Editing a minibinder against a DinB-like domain-containing protein

The target is a DinB-like domain-containing protein, possibly a single domain of it, with this sequence: METKTVSSKMHALVILYDMHTDFFIRALDGISDEDAHSRLNTKANHIAWLTGSLVQQRYEMAKDFGIKQQQSADELFKNHKGIQDDVTYPPLEVFKKDWKSISPLLRDALVGATEEKLATMVEMPGMEYSLYEFLTFLIYREANCIGQIALWRRLLGYEALKYE

The starting design is a helical minibinder of 76 residues: GDDDDDVDSFLEYLRQLPVSELAKVAYMLNLFYMDSFDPEVKKKMDKITEALDSGEKDPEVYYNLIKELLKYLEKQ

The two are predicted to dock like this:
């Protein structure tokens, strides 16, 4: 329909990005903050961590486009911090607010990304990734983590995530 | 190639890098494995996070953390 991007490479990624923007909010509907910390005696990442990790990821993606904002919980997620069993993460509403704040700004940057920008190299010595390839991985990760939250909904007795 | 050969070749390349470049490698490894369910991976990632948060300046510290993580992943 009308997802228009400066680089045609970005068209599919922005479609997925828009789906994830919406599905993230839907996936959290009705979930209590207590349930968001449940691991059901597994080593799986709980909903609060998955949620905050995705918010952190969008803020970090935005930095590649010159957007210097941080999520409210940056200290709990910076440097790719893993789940911390002794931490009470913020309420899900904090993550939803930060997600809604960064998502349109990052979207504009992704839509406007030029072929030249997308061809720049991510700084990781010994492994060369273009920015485009790196963004592709990060968009995949959004789907993966939203899928994990969707599974948590079922395990915790919530209504299934609706994708339509 | 064998997975052992790939890791060893990468580690050999890393030996000559300054701390700033090793920190970037450690940072990206944490990103790639942050969704792991394995407690040993989480433990090794936590040490990388601590080094990054403290602004660790010794390249040997990062090199050894990277090696421990990659060798563990290789042996799974």
């Amino acid at each position: 329909m009308e997802t228009k991007t400066v680089s045609s490479k970005m068209h599919a990624l922005v479609i997925l990005y828009d789906m994830h923007t919406d599905f993230f909010i839907r996936a959290l509907d009705g979930i209590s903050d207590e349930d968001a910390h449940s691991r059901l005696n597994t080593k799986a990442n709980h909903i609060a961590w998955l949620t905050g990790s995705l918010v952190q990821q969008r803020y970090e993606m935005a930095k590649d486009f010159g957007i210097k904002q941080q999520q409210s919980a940056d200290e709990l997620f910076k440097n790719h911090k893993g789940i911390q069993d002794d931490v009470t993460y913020p309420p899900l509403e904090v993550f939803k607010k930060d997600w809604k704040s960064i998502s349109p700004l990052l979207r504009d940057a992704l839509v406007g990304a030029t072929e030249e920008k997308l061809a720049t190299m991510v700084e990781m010595p010994g492994m060369e990734y273009s920015l485009y390839e790196f963004l592709t991985f990060l968009i995949y990760r959004e789907a993966n983590c939203i899928g994990q939250i969707a599974l948590w909904r079922r395990l915790l007795g919530y209504e299934a995530l609706k994708y339509e | 190639g064998d997975d052992d050969d790939d890791v060893d070749s990468f580690l050999e390349y890393l030996r000559q890098l300054p701390v700033s470049e090793l920190a970037k490698v450690a940072y990206m490894l944490n990103l790639f494995y942050m969704d792991s369910f394995d407690p040993e991976v989480k433990k090794k990632m936590d040490k990388i996070t601590e080094a990054l948060d403290s602004g660790e300046k010794d390249p040997e510290v990062y090199y050894n953390l990277i090696k421990e993580l990659l060798k563990y992943l290789e042996k799974q």

The site combines target helices and loops. The helices supply aromatic residues (Trp49, Phe134, Phe137) and the positively charged Arg141. The loops add a polar stretch at Asn79, His80 and Lys81, a greasier one around Met124 and Pro125, and an edge from Lys43 to Asn45. Every effect on binding described here, like every structure, comes from computation rather than experiment. Edited residues always belong to the binder, and the residues they touch to the target.

1. The first variant combines Pro39Tyr and Lys42Val in helix 3, where the original residues only graze target Lys43 and Ile83, respectively. It is a far poorer predicted binder than the starting design. No reliable pose emerges, and such faint original contacts do not explain the loss.

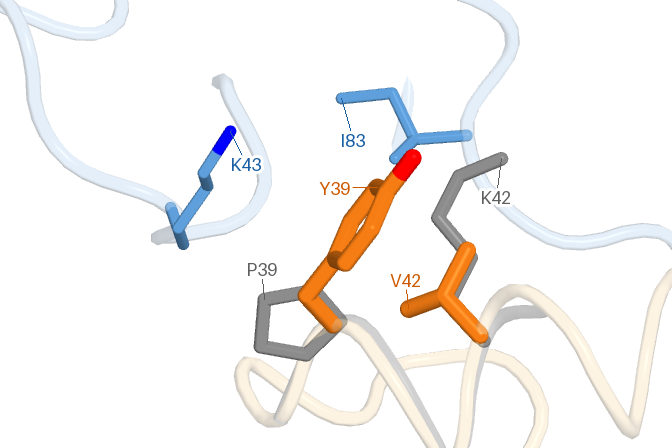
Pro39Tyr and Lys42Val are overlaid on the earlier pose near target Lys43 and Ile83, with old side chains gray, new ones orange and target residues blue. Only one of the repeated predictions is pictured each time, with dashes for its possible hydrogen bonds; the discussion ignores those that don't recur across predictions.

2. Phe10Ile and Phe32Ile replace two aromatic rings: Phe10 in helix 1 rests on target Gly126, and Phe32 in helix 2 on Tyr129 and Phe137. The predicted loss is large, with no dependable placement on the target. Isoleucine may lack the reach and flat face these contacts need, though either edit could be responsible.

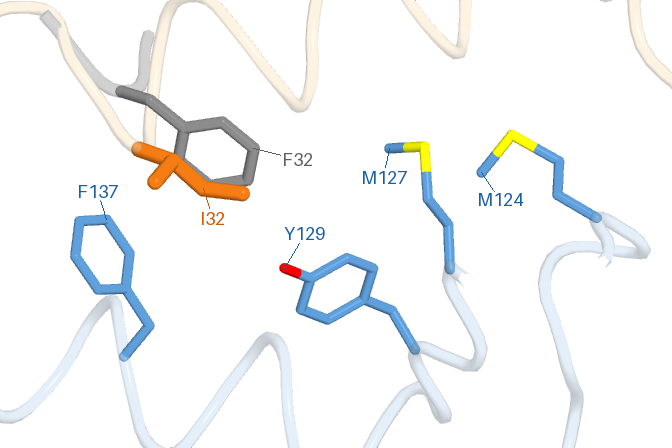
Phe32Ile is shown with target Met124, Met127, Tyr129 and Phe137.

3. Val25Arg changes a helix 2 residue lying against target Pro125. Thr49Phe changes a helix 3 residue that touches Lys81 and hydrogen-bonds to the Asn79 backbone. This variant is a much poorer predicted binder, and its pose is uncertain. Both new side chains are much larger and may crowd the target loops.

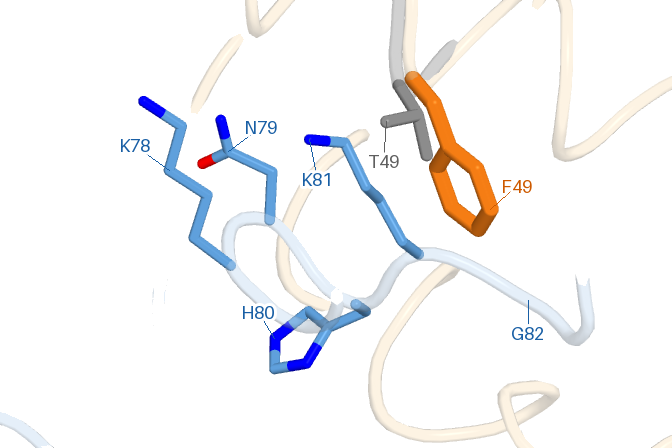
Thr49Phe is overlaid on the earlier pose beside target Asn79, His80 and Lys81.

4. Met28Phe comes with Asp46Ala. Met28 in helix 2 packs against target Met124 and Phe134, while Asp46 in helix 3 just brushes Gly82. The result is a predicted gain, making this the best design so far. Phe28 keeps both partners and adds Val122, Ala46 has no stable contact, and binder Thr49 loses its hydrogen bond. The ring plausibly fills the hydrophobic patch more fully, although the edits are not tested apart.

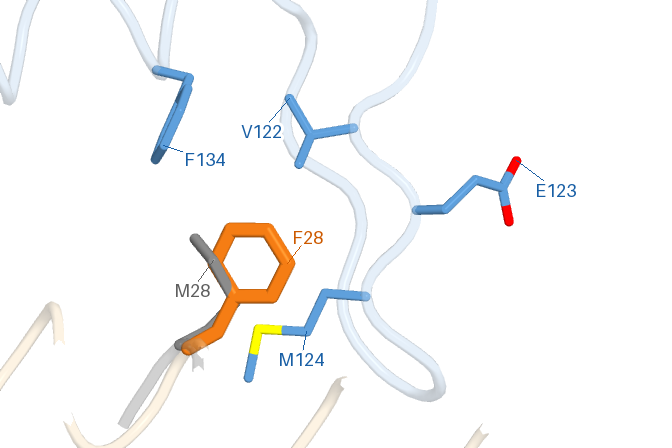
Met28Phe is shown with target Val122, Met124 and Phe134.

5. On this new background, Tyr27Asp and Lys42Arg are tried. Tyr27 in helix 2 lies against target Asn79 and His80 and hydrogen-bonds to Glu60 and His80; Lys42 hydrogen-bonds to Asn45. A predicted loss follows. Asp27 still bonds to His80 but gives up the packing and the Glu60 bond. Arg42 keeps Asn45 and adds a bond to the Lys43 backbone, close to the like-charged Arg39. Binder Phe32 also leaves Met124 and Tyr129. Losing the tyrosine ring is one plausible cause.

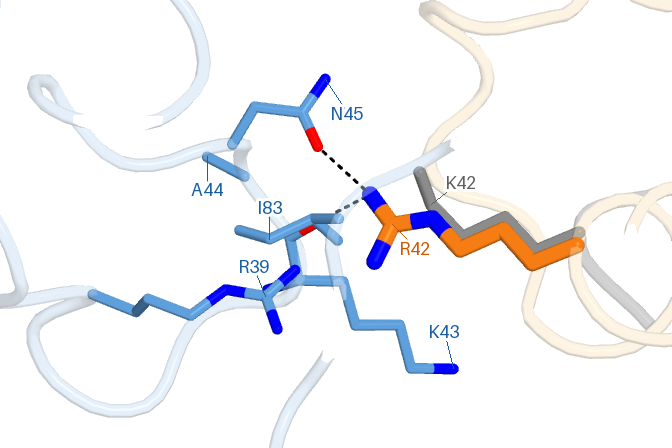
Lys42Arg is shown with target Arg39, Lys43, Asn45 and Ile83.

6. Tyr27Asp now accompanies Leu17Gln, which changes a loop residue resting on target Pro125. The variant is a far poorer predicted binder than the best design so far. Gln17 makes no lasting contact, and Asp27 touches Asn79 and His80 but lacks the Glu60 bond. A polar amide probably suits the proline ring less well, and aspartate may be unwelcome near the acidic Glu60.

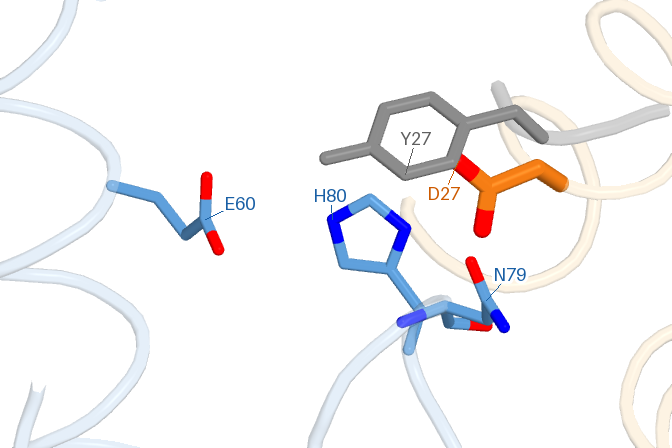
Tyr27Asp is shown with target Glu60, Asn79 and His80.

7. Tyr13Arg alters a helix 1 residue covering target Pro125 and Gly126, and Asp35Pro alters the loop residue that forms a salt bridge with Arg141. Together they bring a large predicted loss. The complex cannot be modelled with confidence. Proline cannot supply the salt bridge and restricts the backbone, while arginine may cover the target loop less well than a ring.

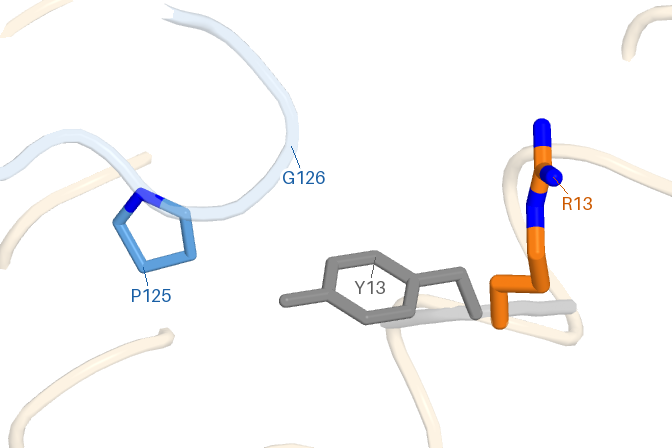
Tyr13Arg is overlaid on the earlier pose beside target Pro125 and Gly126.

8. Asp35Asn and Lys42His change the partners of target Arg141 and Asn45, respectively. This is a poorer predicted binder. Asn35 hydrogen-bonds to Arg141 and Asn144, His42 hardly reaches Asn45, and binder Tyr13 and Leu17 come off Pro125. Neutral hydrogen bonds may not make up for the charge pair, though the histidine could contribute too.

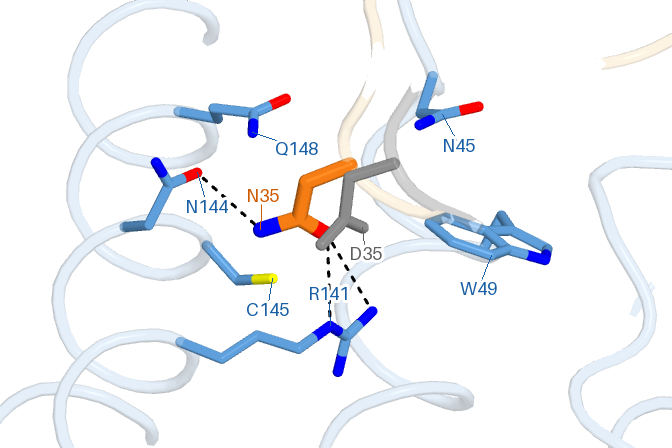
Asp35Asn is shown with target Asn45, Trp49, Arg141 and Asn144.

9. Tyr27Ser changes the residue beside target Asn79 and His80, and Met34Phe the loop residue nestled among Trp49, His80 and Arg141. The outcome is a predicted loss. Ser27 bonds only to the Asn79 backbone. Phe34 lies against Arg141, Asn144 and Cys145, with a backbone bond to Asn45, and binder Asp35 loses its salt bridge. The rigid ring may not fit where flexible methionine does, and serine covers less surface than tyrosine.

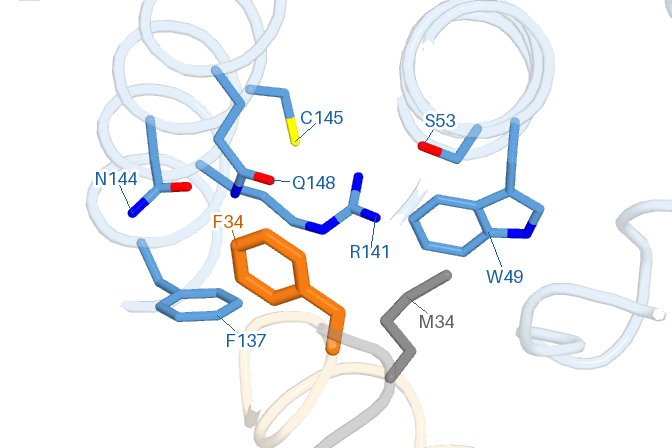
Met34Phe is shown with target Trp49, Arg141, Asn144 and Cys145.

10. Val25Gln and Asn30Ser both lie in helix 2. Val25 contacts target Pro125, while Asn30 touches His80 and hydrogen-bonds to the Asn79 backbone. The predicted loss is large, and no trustworthy pose results. As with arginine, a longer, polar side chain at position 25 may suit the proline poorly.

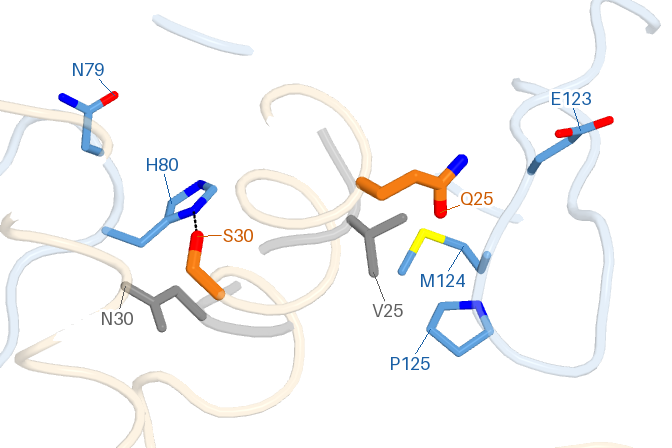
Val25Gln and Asn30Ser are shown with target Asn79, His80, Met124 and Pro125.

11. Val25Ala is paired with Leu52Ile, at a helix 3 position touching target Asn79. The variant is a far poorer predicted binder, without a settled pose. Alanine may fall short of Pro125, and isoleucine's branch near the backbone may fit differently from leucine's. Valine seems well sized for position 25, though each replacement has come with another edit.

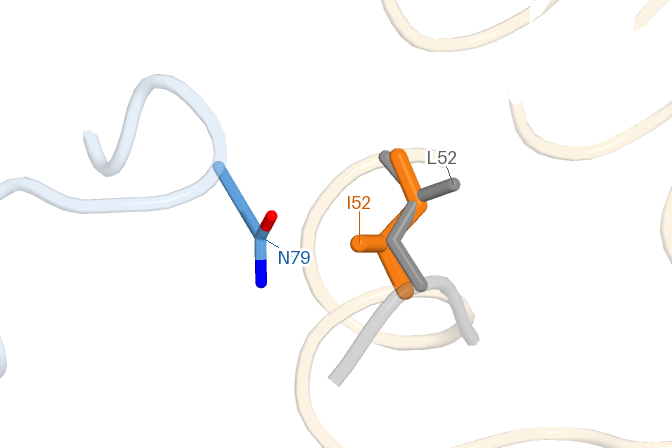
Leu52Ile is shown with target Asn79.

12. Leu17Phe and Leu52Val replace the leucines on target Pro125 and Asn79, respectively. A large predicted loss results. Both new residues keep those partners, but packing shifts elsewhere: binder Phe10 and Tyr13 leave Gly126, Leu14 meets Pro125, and Phe28 trades Val122 for Met127. The bulkier ring may reposition the binder on this loop, but the contacts do not clearly explain so large an effect.

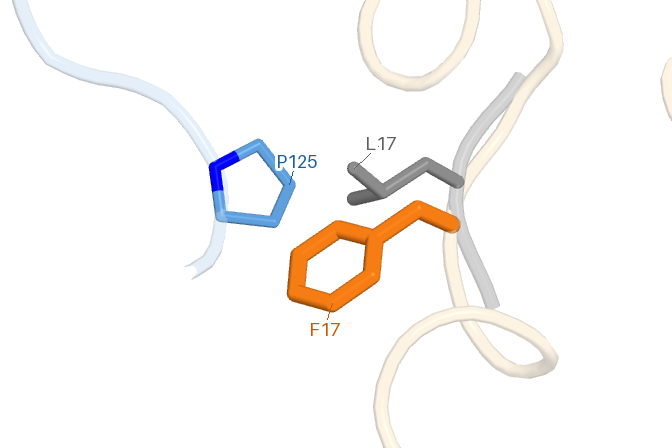
Leu17Phe is shown with target Pro125.

13. Tyr27Ser returns alongside Leu31Tyr. Both original residues touch target His80, and Leu31, in helix 2, also reaches Phe134 and Leu138. This is a much poorer predicted binder with no reliable pose. Tyrosine may be too bulky or polar for leucine's space. The loss exceeds that of variant 9, which shares Tyr27Ser, but the comparison does not isolate Leu31Tyr.

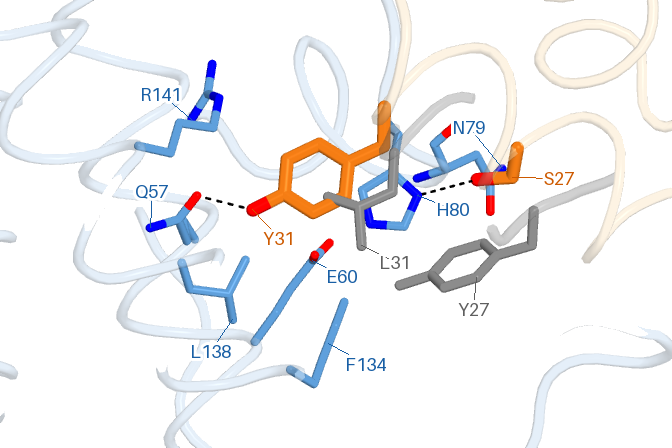
Tyr27Ser and Leu31Tyr are shown with target Glu60, Asn79, His80, Phe134 and Leu138.

14. Ser20Asp changes a helix 2 residue with no regular target contact, and Asn30Ala changes one touching His80 and bonded to the Asn79 backbone. The variant is a better predicted binder and becomes the best design so far. Asp20 stays off the target, Ala30 keeps His80 without the hydrogen bond, and binder Leu17 loses Pro125. Contacts do not explain the gain. Alanine's preference for helices, or aspartate's charge near the helix start, may steady helix 2.

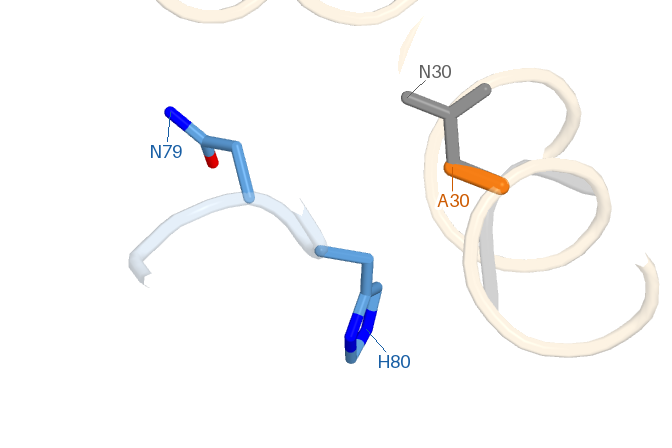
Asn30Ala is shown with target Asn79 and His80.

15. Phe10Trp and Leu31Ile are made in that design, where Phe10 rests on target Gly126 and Leu31 on His80, Phe134 and Leu138. They produce a large predicted loss. Trp10 spreads over Pro125, Gly126 and Met127, Ile31 misses Leu138, and binder Lys24 leaves Pro125. Tryptophan may displace its neighbours despite its wider contact, or isoleucine's shape may fit less snugly.

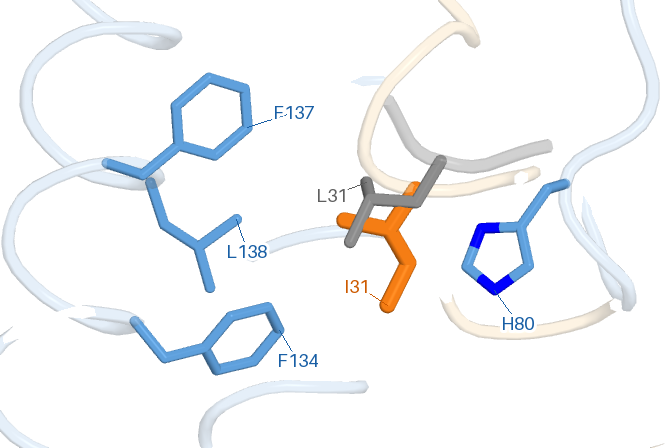
Leu31Ile is shown with target His80, Phe134, Phe137 and Leu138.

16. Phe37Val is combined with Lys42Arg. The loop residue Phe37 touches target Ala44, and Lys42 hydrogen-bonds to Asn45 near Arg39. A predicted gain makes this the best design so far. Val37 rests on Lys43. Arg42, still near Arg39, keeps Asn45, bonds to the Lys43 backbone and packs against Ile83. Binder Asp35 gains contacts with Asn45 and Trp49, while Leu31 loses Leu138. Arginine's reach and extra hydrogen-bond donors, perhaps with the smaller valine, may seat this edge more closely. That points toward Tyr27Asp as the likelier liability in variant 5.

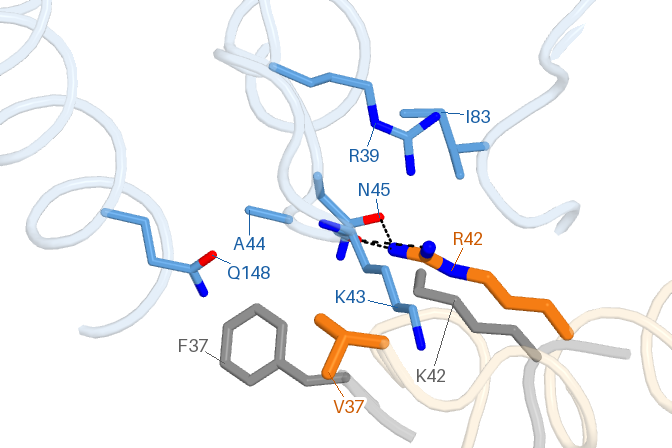
Phe37Val and Lys42Arg are shown with target Arg39, Lys43, Ala44, Asn45 and Ile83.

17. Tyr27Gln and Asp35Trp are tried on the updated design. Tyr27 contacts target Asn79 and His80; Asp35 pairs with Arg141, touches Trp49 and bonds through its backbone to Asn45. The variant is a far poorer predicted binder, and its placement is unresolved. Tryptophan removes the charge and probably crowds this junction, while glutamine lacks tyrosine's broad ring.

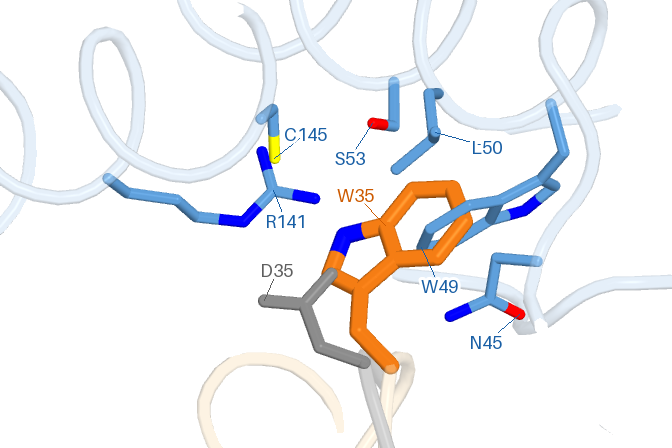
Asp35Trp is overlaid on the earlier pose beside target Asn45, Trp49 and Arg141.

18. Phe10Asn and Leu31Gln introduce two amides. Phe10 now only skims target Pro125 and Gly126, whereas Leu31 packs against His80, Phe134 and Phe137. The predicted loss is large. Asn10 stays marginal and Gln31 loses Phe137. Binder Phe28 also leaves Phe134, and Lys24 loses a salt bridge to Glu123. A polar group among these aromatic rings likely disturbs the packing.

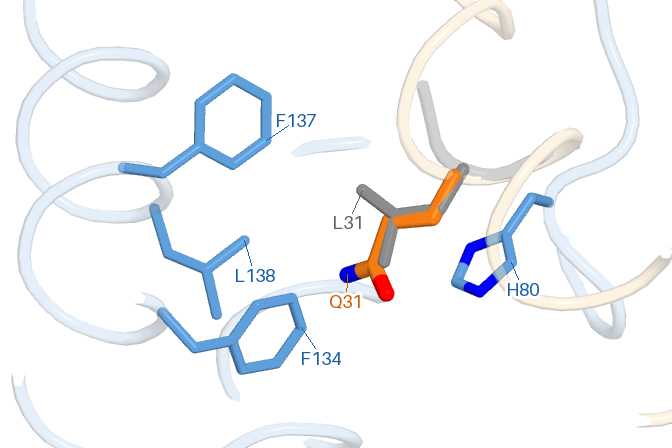
Leu31Gln is shown with target His80, Phe134, Phe137 and Leu138.

19. Leu31Lys changes the same leucine, and Arg42Ser the residue contacting target Lys43, Asn45 and Ile83. This is a much poorer predicted binder, with no credible pose. Burying a charge among aromatic rings is probably costly, and serine is likely too short to keep arginine's contacts.

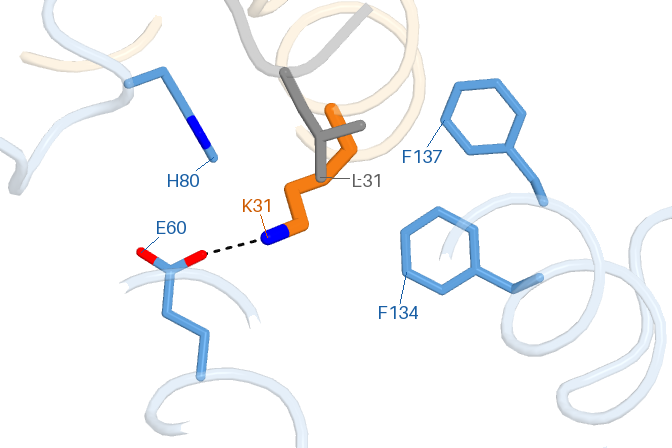
Leu31Lys is shown with target Glu60, His80, Phe134 and Phe137.

The best design overall is variant 16, carrying Ser20Asp, Met28Phe, Asn30Ala, Phe37Val, Lys42Arg and Asp46Ala. It is a far better predicted binder than the start, with a confidently modelled interface.

Its sequence is: GDDDDDVDSFLEYLRQLPVDELAKVAYFLALFYMDSVDPEVRKKMAKITEALDSGEKDPEVYYNLIKELLKYLEKQ

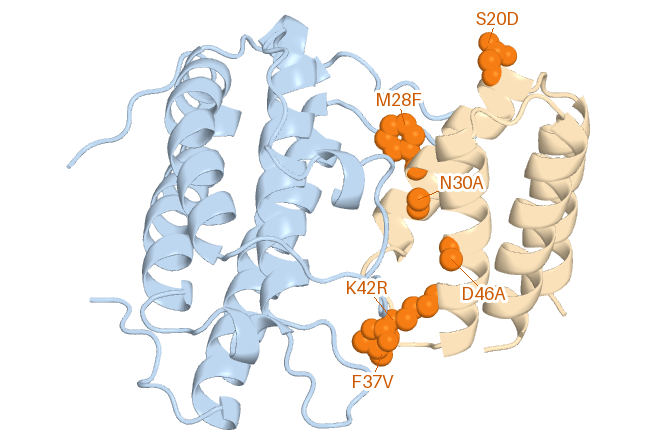
The final complex shows the target in pale blue and the binder in pale orange, with side chains that differ from the start as orange spheres.

For this target, the predictions favor a hydrophobic face on binder helix 2: Phe28, Leu31 and Phe32 over target Met124, Phe134 and Phe137, with compact Val25 joining Tyr13 and Leu17 around Pro125. At the target's Asn79 to Lys81 loop, they favor aromatic Tyr27 and accept small Ala30, supported by binder Leu52 and a salt bridge from Asp53 to Lys81. Flexible Met34 and acidic Asp35 suit target Trp49 and Arg141, and Val37 with Arg42 suits the edge around Lys43.

Because all edits come in pairs, preferences at single positions remain inferences. The predictions argue against polar or reshaped side chains at binder positions 17, 25 and 31, removing the ring at 27 or 32, and removing the negative charge at 35. Even conservative hydrophobic swaps accompany large predicted losses, so the favored side chains appear to match this surface in shape as well as chemistry.